Q: The target is a bacterial DUF2922 domain-containing protein: MAETLQMVFTTTQGRNTTLSVTDPDSEITALDVEAVMDSVITRNVFETTGGDIVSKVRSQIVSRDVDVLAEY

The starting antibody Fv, numbered sequentially along each chain, is: VH: EVKLQESGPGLVAPSQSLSITCTVSGFSLTSYDVNWVRQPPGKGLEWLGMILRTGDTDYNSALKSRLSISKDNSKSQVFLKMNSLQTDDTARYYCARDPIITPRSASGYWGQGTSVTVSS VL: DIELTQSPASLAVSLGQRATISCRASKSLSGNILIFLFWYQQKPGQPPKLLIYLASKRASGVPDRFWGSGSGTDFTLNIHPVEEEDAATYYCQHMFGVRSTFGAGTKLEIK

The two are predicted to dock like this:
Amino acid sequence: MAETLQMVFTTTQGRNTTLSVTDPDSEITALDVEAVMDSVITRNVFETTGGDIVSKVRSQIVSRDVDVLAEY
Amino acid sequence: EVKLQESGPGLVAPSQSLSITCTVSGFSLTSYDVNWVRQPPGKGLEWLGMILRTGDTDYNSALKSRLSISKDNSKSQVFLKMNSLQTDDTARYYCARDPIITPRSASGYWGQGTSVTVSS
Amino acid sequence: DIELTQSPASLAVSLGQRATISCRASKSLSGNILIFLFWYQQKPGQPPKLLIYLASKRASGVPDRFWGSGSGTDFTLNIHPVEEEDAATYYCQHMFGVRSTFGAGTKLEIK
């Protein structure tokens, strides 16, 4: 099952932006992810359409399953 | 248009101090972070430290006791000082702007580097 | 602190074939590594040039024959087809907070 870690931030213009990591390590913890998000804010290498990344909103893991009904 | 250029002493005696200046153009030191990296002859890249746009610094832990990074925003200059040089500090020293990631791409900028030989 | 282990240390690849270069992180901070993992090309007498950012995305002006992949602690740089101008040393880099680490490098030769 493919998983995506999503880290959601606010920007200076008030819009949310999301940074995604595909297939994160199964042992990753919320504390690990928060440290990454803090690093994103401190290092400030991302220029987004909403401006600089300024604060954390949430982190989440998203999974997707596909059941193929038919091929023609 | 973005340029970084290192200027250093070339030859330094052991136990002396190294001072290198990185002069930048095409961007403001109040808006971008700068790294220092060295490369001994025939060997790989070693990160030395950085100075953030805010003026905060951090260093390679193995070298921290000997390193100092500072800058002058109005002169567009970043400074590296390293104390107590030994022959294994012989390397090419680079300054490099942190990469900037935009929605469509990223760019990174490095100086040409300056060669420093530590020899008795 | 995270160490990056590159393998092989050197490889020779025939013109037009695929080169695969590996970078492995010593500690599992997998989410961190993917976001701040970069690949550089360095030709003799030149500074490093950014090729790949965020583990898999090509920097400005980098041809499609370069592509990065990987997850967790294991990352690769692929070059296909290899051209004569690709003879260089390749480095992976990880950044976290205000720290950075480089791999030891992989030298690519064209045979």

All structures and binding outcomes here are model predictions, not experimental findings.

What does VL M95V, in CDR-L3, do?

A: It gives a predicted loss, so the starting design remains the current lead. Both methionine and valine rest against target R43. The short, branched valine may follow the arginine's long side chain less closely than flexible methionine does.

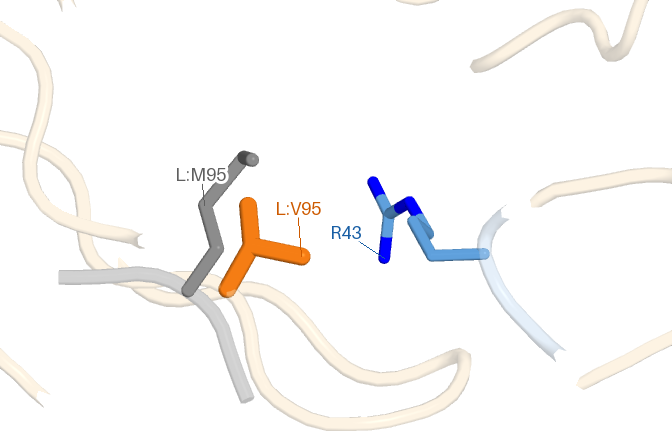
VL M95V beside target R43, with the old side chain gray, the new one orange and target residues blue. Dashes in these pictures mark polar contacts in a single prediction; a bond that most other predictions lack is treated as absent in the text.

Q: How does VH T102D fare in CDR-H3?

A: Predicted binding is unchanged, and the mutation is not kept. Threonine only grazes target E47, and aspartate puts a negative charge near that glutamate. Repulsion might be expected, but water may screen it at such a marginal contact.

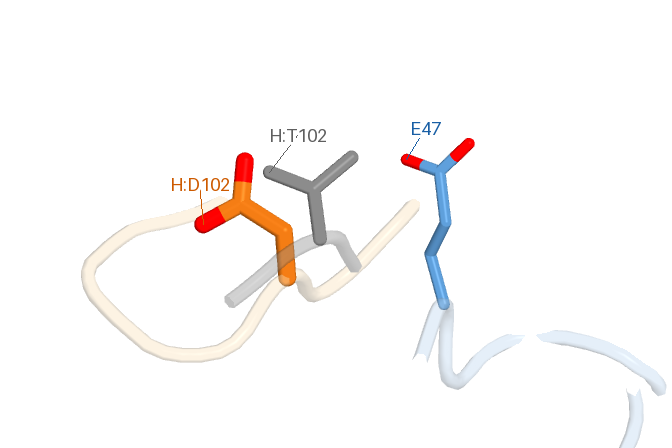
VH T102D with target E47.

Q: What about VL L54F, in CDR-L2?

A: The predicted loss is large. Leucine lies against F46 in a target loop, whereas with phenylalanine the complex has no reliable placement. The rigid ring may be too bulky here, though there are no trustworthy new contacts to confirm that.

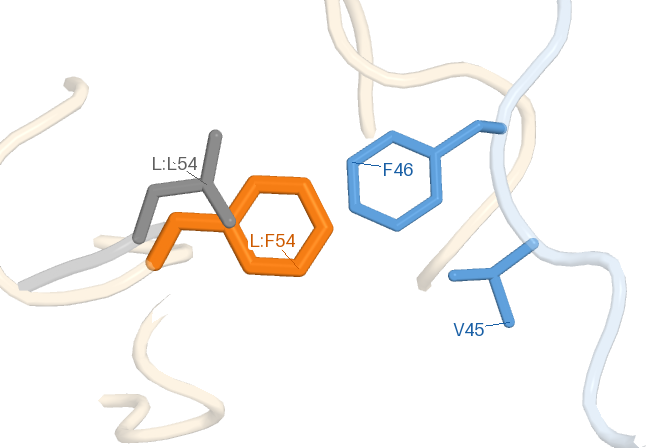
VL L54F laid onto the earlier design's pose, near target V45 and F46.

Q: The next step combines VL L34Y/I35N/G97E. How does it score?

A: Far below the current lead. In CDR-L1, VL L34 and I35 make nonpolar contacts with target V21 and F46 respectively, while the VL G97 backbone hydrogen-bonds to target S39 and R43. The variant cannot be docked with confidence. Adding polar groups at greasy contacts could be costly, but no single mutation can be blamed.

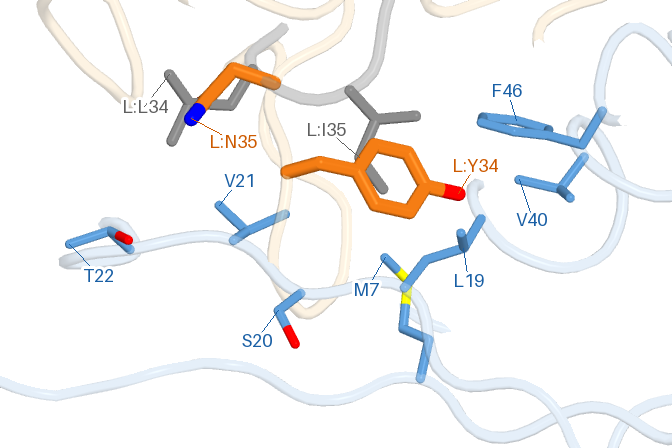
VL L34Y/I35N laid onto the earlier design's pose, with target residues including M7, V21 and F46.

Q: And VL N32T/L34W/L54S?

A: It ranks far lower, and its binding geometry is uncertain. VL N32 only brushes target V36, but the two leucines cover target V21 and F46. Tryptophan adds considerable bulk and serine removes nonpolar surface, so either could plausibly disturb the fit.

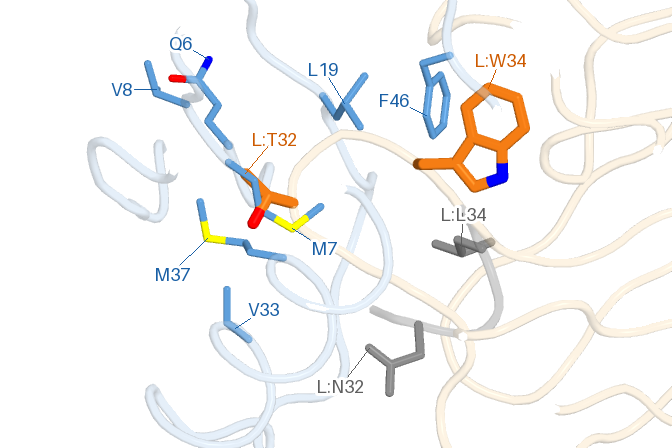
VL L34W/N32T laid onto the earlier design's pose, with target residues including M7, V33 and F46.

Q: What happens with VL G31V/L54Y/F96V?

A: Predicted binding is sharply reduced, with no dependable arrangement of the complex. Originally VL G31 skims target I28, VL L54 meets target F46, and VL F96 lies across the target helix at A35, V36 and S39. Shrinking that ring, enlarging the leucine or stiffening the loop by replacing glycine could each contribute.

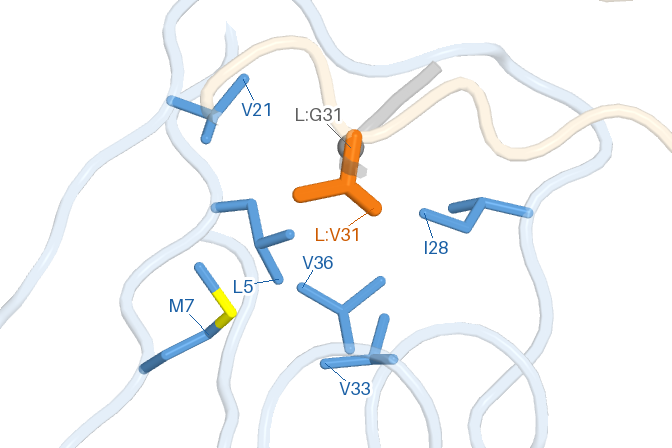
VL G31V with target residues including I28, V33 and V36.

Q: How does VH D98E/I100R with VL G97R compare?

A: It scores below the current lead. VH E98 preserves the aspartate's salt bridge to target R43, and VL R97 retains the glycine's backbone hydrogen bonds. VH R100 still lies against target V45 and E47, adding salt bridges to target E47 and D52. However, VL F96 loses contact with target V36. The new charge pairs may not repay poorer packing, though the mutations cannot be judged separately.

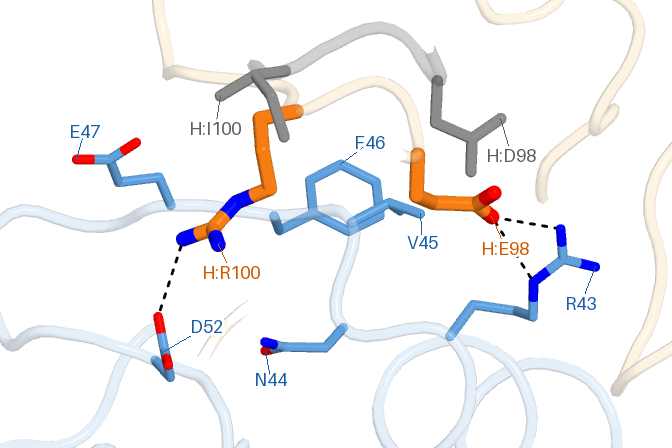
VH I100R/D98E with target residues including R43, V45, E47 and D52.

Q: What does VH D33N do in CDR-H1?

A: It brings a predicted gain and becomes the current lead. Aspartate hardly reaches target R43, whereas asparagine hydrogen-bonds to that residue's backbone. An amide can donate a hydrogen bond to a carbonyl, which a charged carboxylate cannot, and this probably explains the benefit. Elsewhere, VH R53 gains a salt bridge to target D52, VH T102 settles against target E47, and VL I33 reaches target M7.

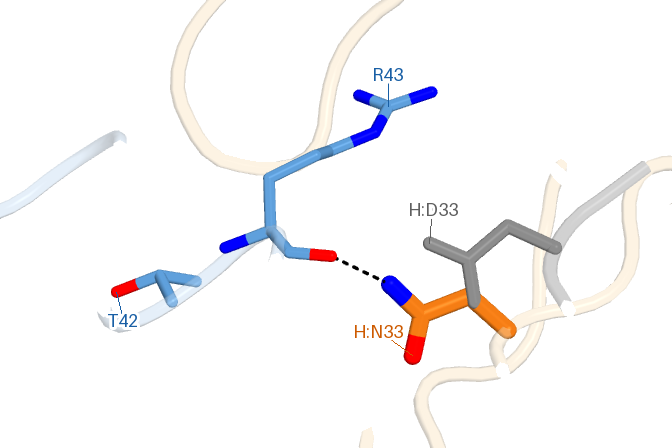
VH D33N with target T42 and R43.

Q: With VH N33 in place, what about VH I100R alone?

A: It ranks level with the current lead and is not adopted. Isoleucine's contact with target V45 gives way to salt bridges with target E47 and D52 and a hydrogen bond to the target N44 backbone. Other contacts form around target T42, but VL F36 leaves target F46 and VL S100 loses its hydrogen bond to target R43. The gains and losses appear to cancel.

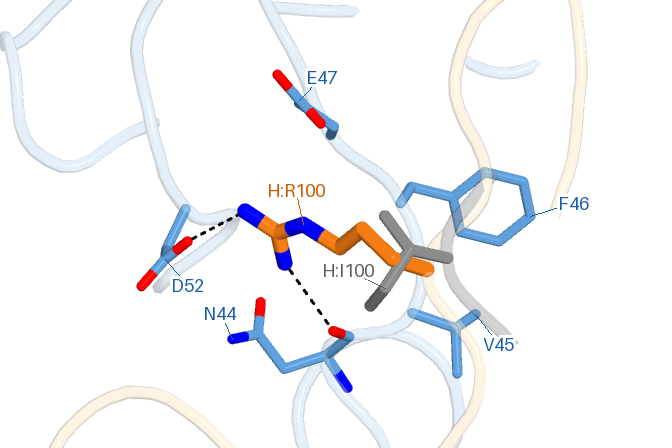
VH I100R with target N44, V45, F46, E47 and D52.

Q: How does VH L52K, in CDR-H2, turn out?

A: Predicted binding is reduced. Neither leucine nor lysine does more than graze target T42, so the added charge has no evident partner. Some packing appears elsewhere, while the hydrogen bond from VL S100 to target R43 disappears. The local contacts do not clearly explain the result.

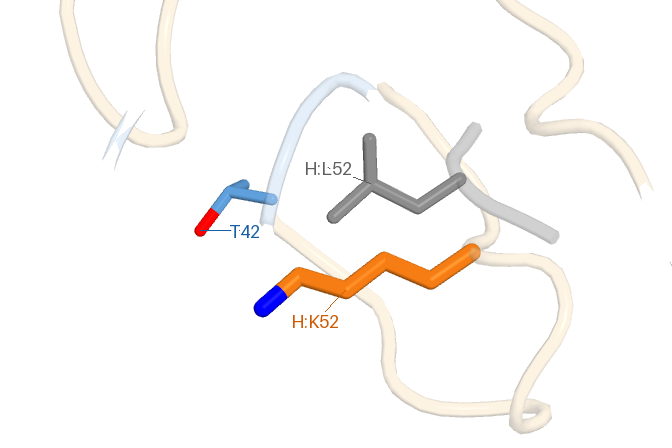
VH L52K with target T42.

Q: And VL S30T in CDR-L1?

A: It scores about the same, so serine stays. Threonine's extra methyl group turns a glancing contact with target V36 into real packing. VH contacts shift too, growing around target T42 while VH D98 parts from target V45, with no net predicted benefit.

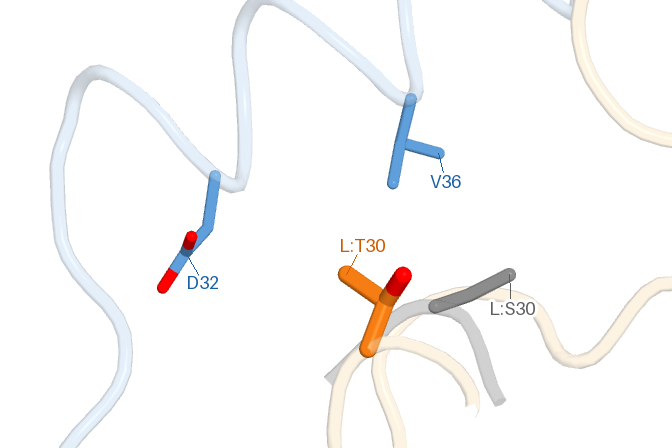
VL S30T with target D32 and V36.

Q: What comes of VH N33Q/R53S with VL I33F?

A: The combination ranks lower. The longer glutamine loses asparagine's hydrogen bond to the target R43 backbone. Serine gives up arginine's contact with target N44 and its salt bridge to target D52. VL I33 nestles among target L5, M7, I28, D32, V33 and V36, whereas phenylalanine keeps only I28, V33 and V36. Each site loses something, and a new hydrogen bond from VH Y32 to target E47 apparently cannot compensate.

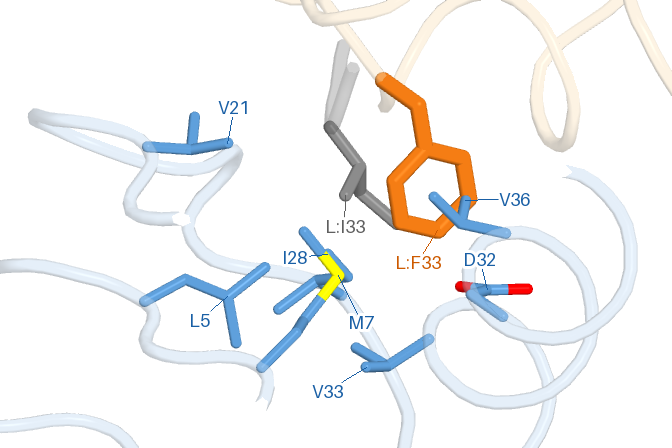
VL I33F with target residues including L5, M7, I28, V33 and V36.

Q: What does VL L54F do on the current lead?

A: It gives a predicted loss, milder than on the starting design. This time the ring is placed against target F46, as leucine is. But VL F36 loses that same target residue, and VL S100 loses its bond to target R43, despite new VH contacts near target T42. The larger side chain may displace its neighbours.

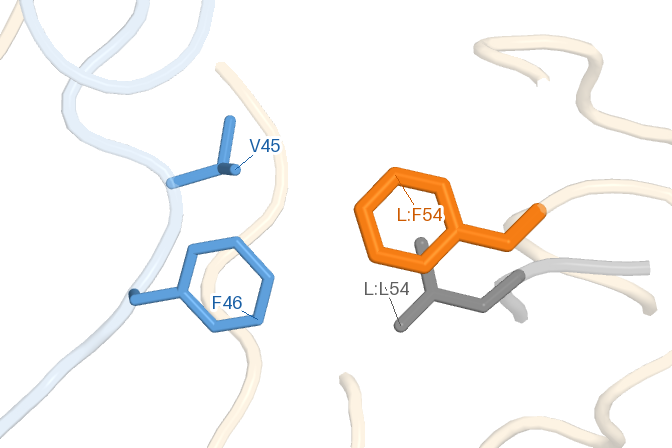
VL L54F with target V45 and F46.

Q: How about VL G97I in CDR-L3?

A: It scores below the current lead. Isoleucine adds packing on target S39 and T42 and keeps the backbone hydrogen bond to target R43, but the one to S39 is gone. Glycine probably lets this loop sit well against the helix. Arginine preserves that bond in its earlier combination, so not every side chain breaks it.

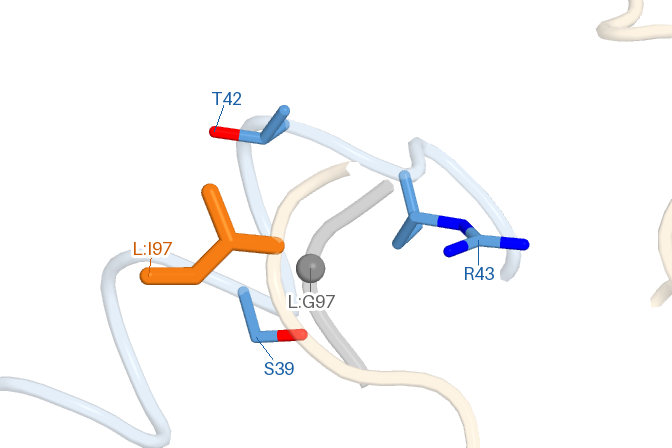
VL G97I with target S39, T42 and R43.

Q: What is the result of VH N33R?

A: A large predicted loss. Asparagine hydrogen-bonds to the target R43 backbone, while the arginine variant yields no credible docking. A long, positive side chain may be both crowded and repelled beside the target's own arginine.

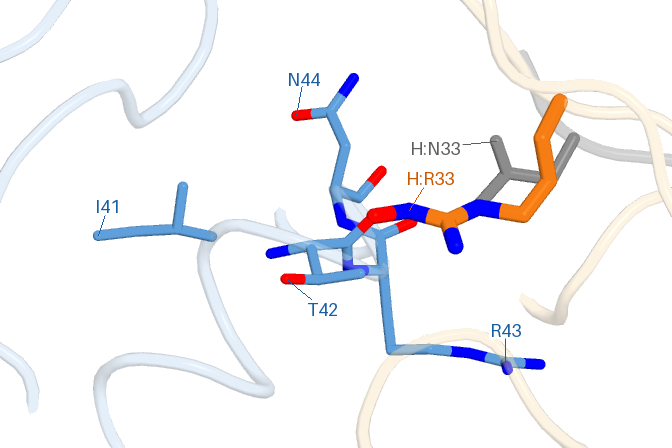
VH N33R with target I41, T42, R43 and N44.

Q: How does VH P99A with VL I33V/R99F fare?

A: Predicted binding is improved, and all three mutations pass into the current lead. VH A99, like the proline, is barely in contact with target V45. VL V33 lets go of target L5 but keeps target M7, I28, D32, V33 and V36, and neighbouring VL N32 now rests on target D25. VL F99 retains the backbone hydrogen bond to target R43. Removing a positive charge near that arginine might help, as might a better-seated CDR-L1, but the credit cannot be divided.

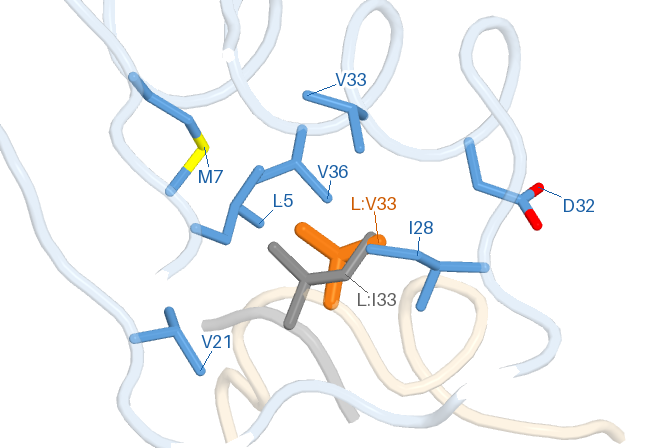
VL I33V with target residues including L5, M7, I28, V33 and V36.

Q: What about VH N33Q/I100N with VL V33Y?

A: It ranks far lower, and the model cannot settle on a complex. The mutations replace the amide bonded to the target R43 backbone, the isoleucine against target V45 and E47, and the valine among target M7, I28 and V36. Glutamine at VH 33 and an aromatic at VL 33 also occur together in an earlier predicted loss, so both are suspect without either being isolated.

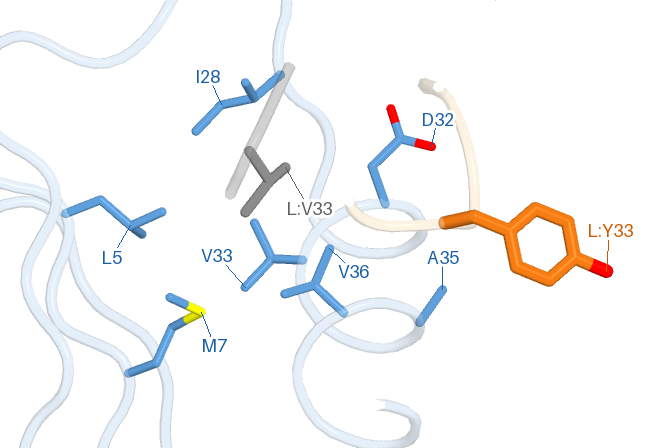
VL V33Y laid onto the earlier design's pose, with target residues including M7, I28, V33 and V36.

Q: And VH I100R on the current lead?

A: Here predicted binding is reduced. Arginine forms a salt bridge with target E47 but abandons isoleucine's contact with target V45. Although VH gains contacts at target T42 and N44, VL N32 loses a hydrogen bond to target D25, and VL V33 withdraws from target I28 and D32. A trade that is neutral on the previous lead seems here to unsettle CDR-L1.

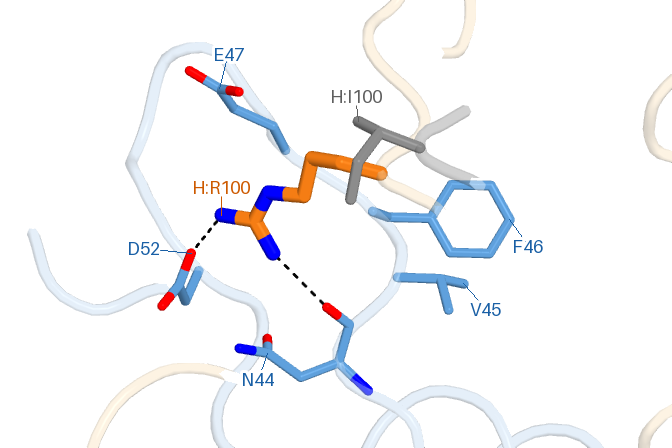
VH I100R with target N44, V45, F46, E47 and D52.

Q: Which design is best overall?

A: The one carrying VH D33N/P99A and VL I33V/R99F. It scores far above the start, and its interface is confidently predicted: VH: EVKLQESGPGLVAPSQSLSITCTVSGFSLTSYNVNWVRQPPGKGLEWLGMILRTGDTDYNSALKSRLSISKDNSKSQVFLKMNSLQTDDTARYYCARDAIITPRSASGYWGQGTSVTVSS VL: DIELTQSPASLAVSLGQRATISCRASKSLSGNVLIFLFWYQQKPGQPPKLLIYLASKRASGVPDRFWGSGSGTDFTLNIHPVEEEDAATYYCQHMFGVFSTFGAGTKLEIK

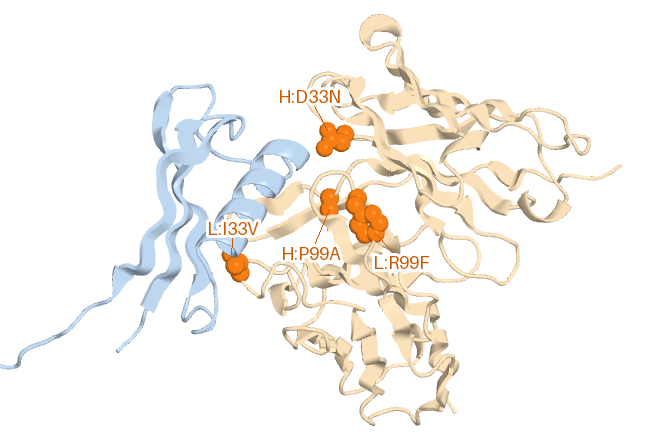
The whole final complex, with the target pale blue, the binder pale orange and side chains that differ from the start as orange spheres.

Q: What does this target want from a binder?

A: The predictions favor a close fit around target R43: a salt bridge from VH D98, packing from VH M50 and VL M95, and hydrogen bonds from VL S100 and the backbone of VL 97 and 99. Asparagine at VH 33 suits the backbone of that target residue, and glycine is preferred at VL 97.

Along the adjoining target loop, the VH I101 backbone pairs with target V45 and E47, while VH R53 bridges to target D52. Nonpolar side chains do much of the rest, with VH I100 on target V45 and VL L34, F36 and L54 around target F46. VL F96 covers the target helix, and a compact aliphatic residue at VL 33 fits among target M7, I28, V33 and V36.

The predictions argue against arginine at VH 33, lysine at VH 52, phenylalanine at VL 54, valine at VL 95 and isoleucine at VL 97. Aromatics at VL 33 and 34 are doubtful, though seen only in combinations. Extra salt bridges from VH 100 bring no predicted gain, so the models favor keeping existing packing and backbone hydrogen bonds over adding charge.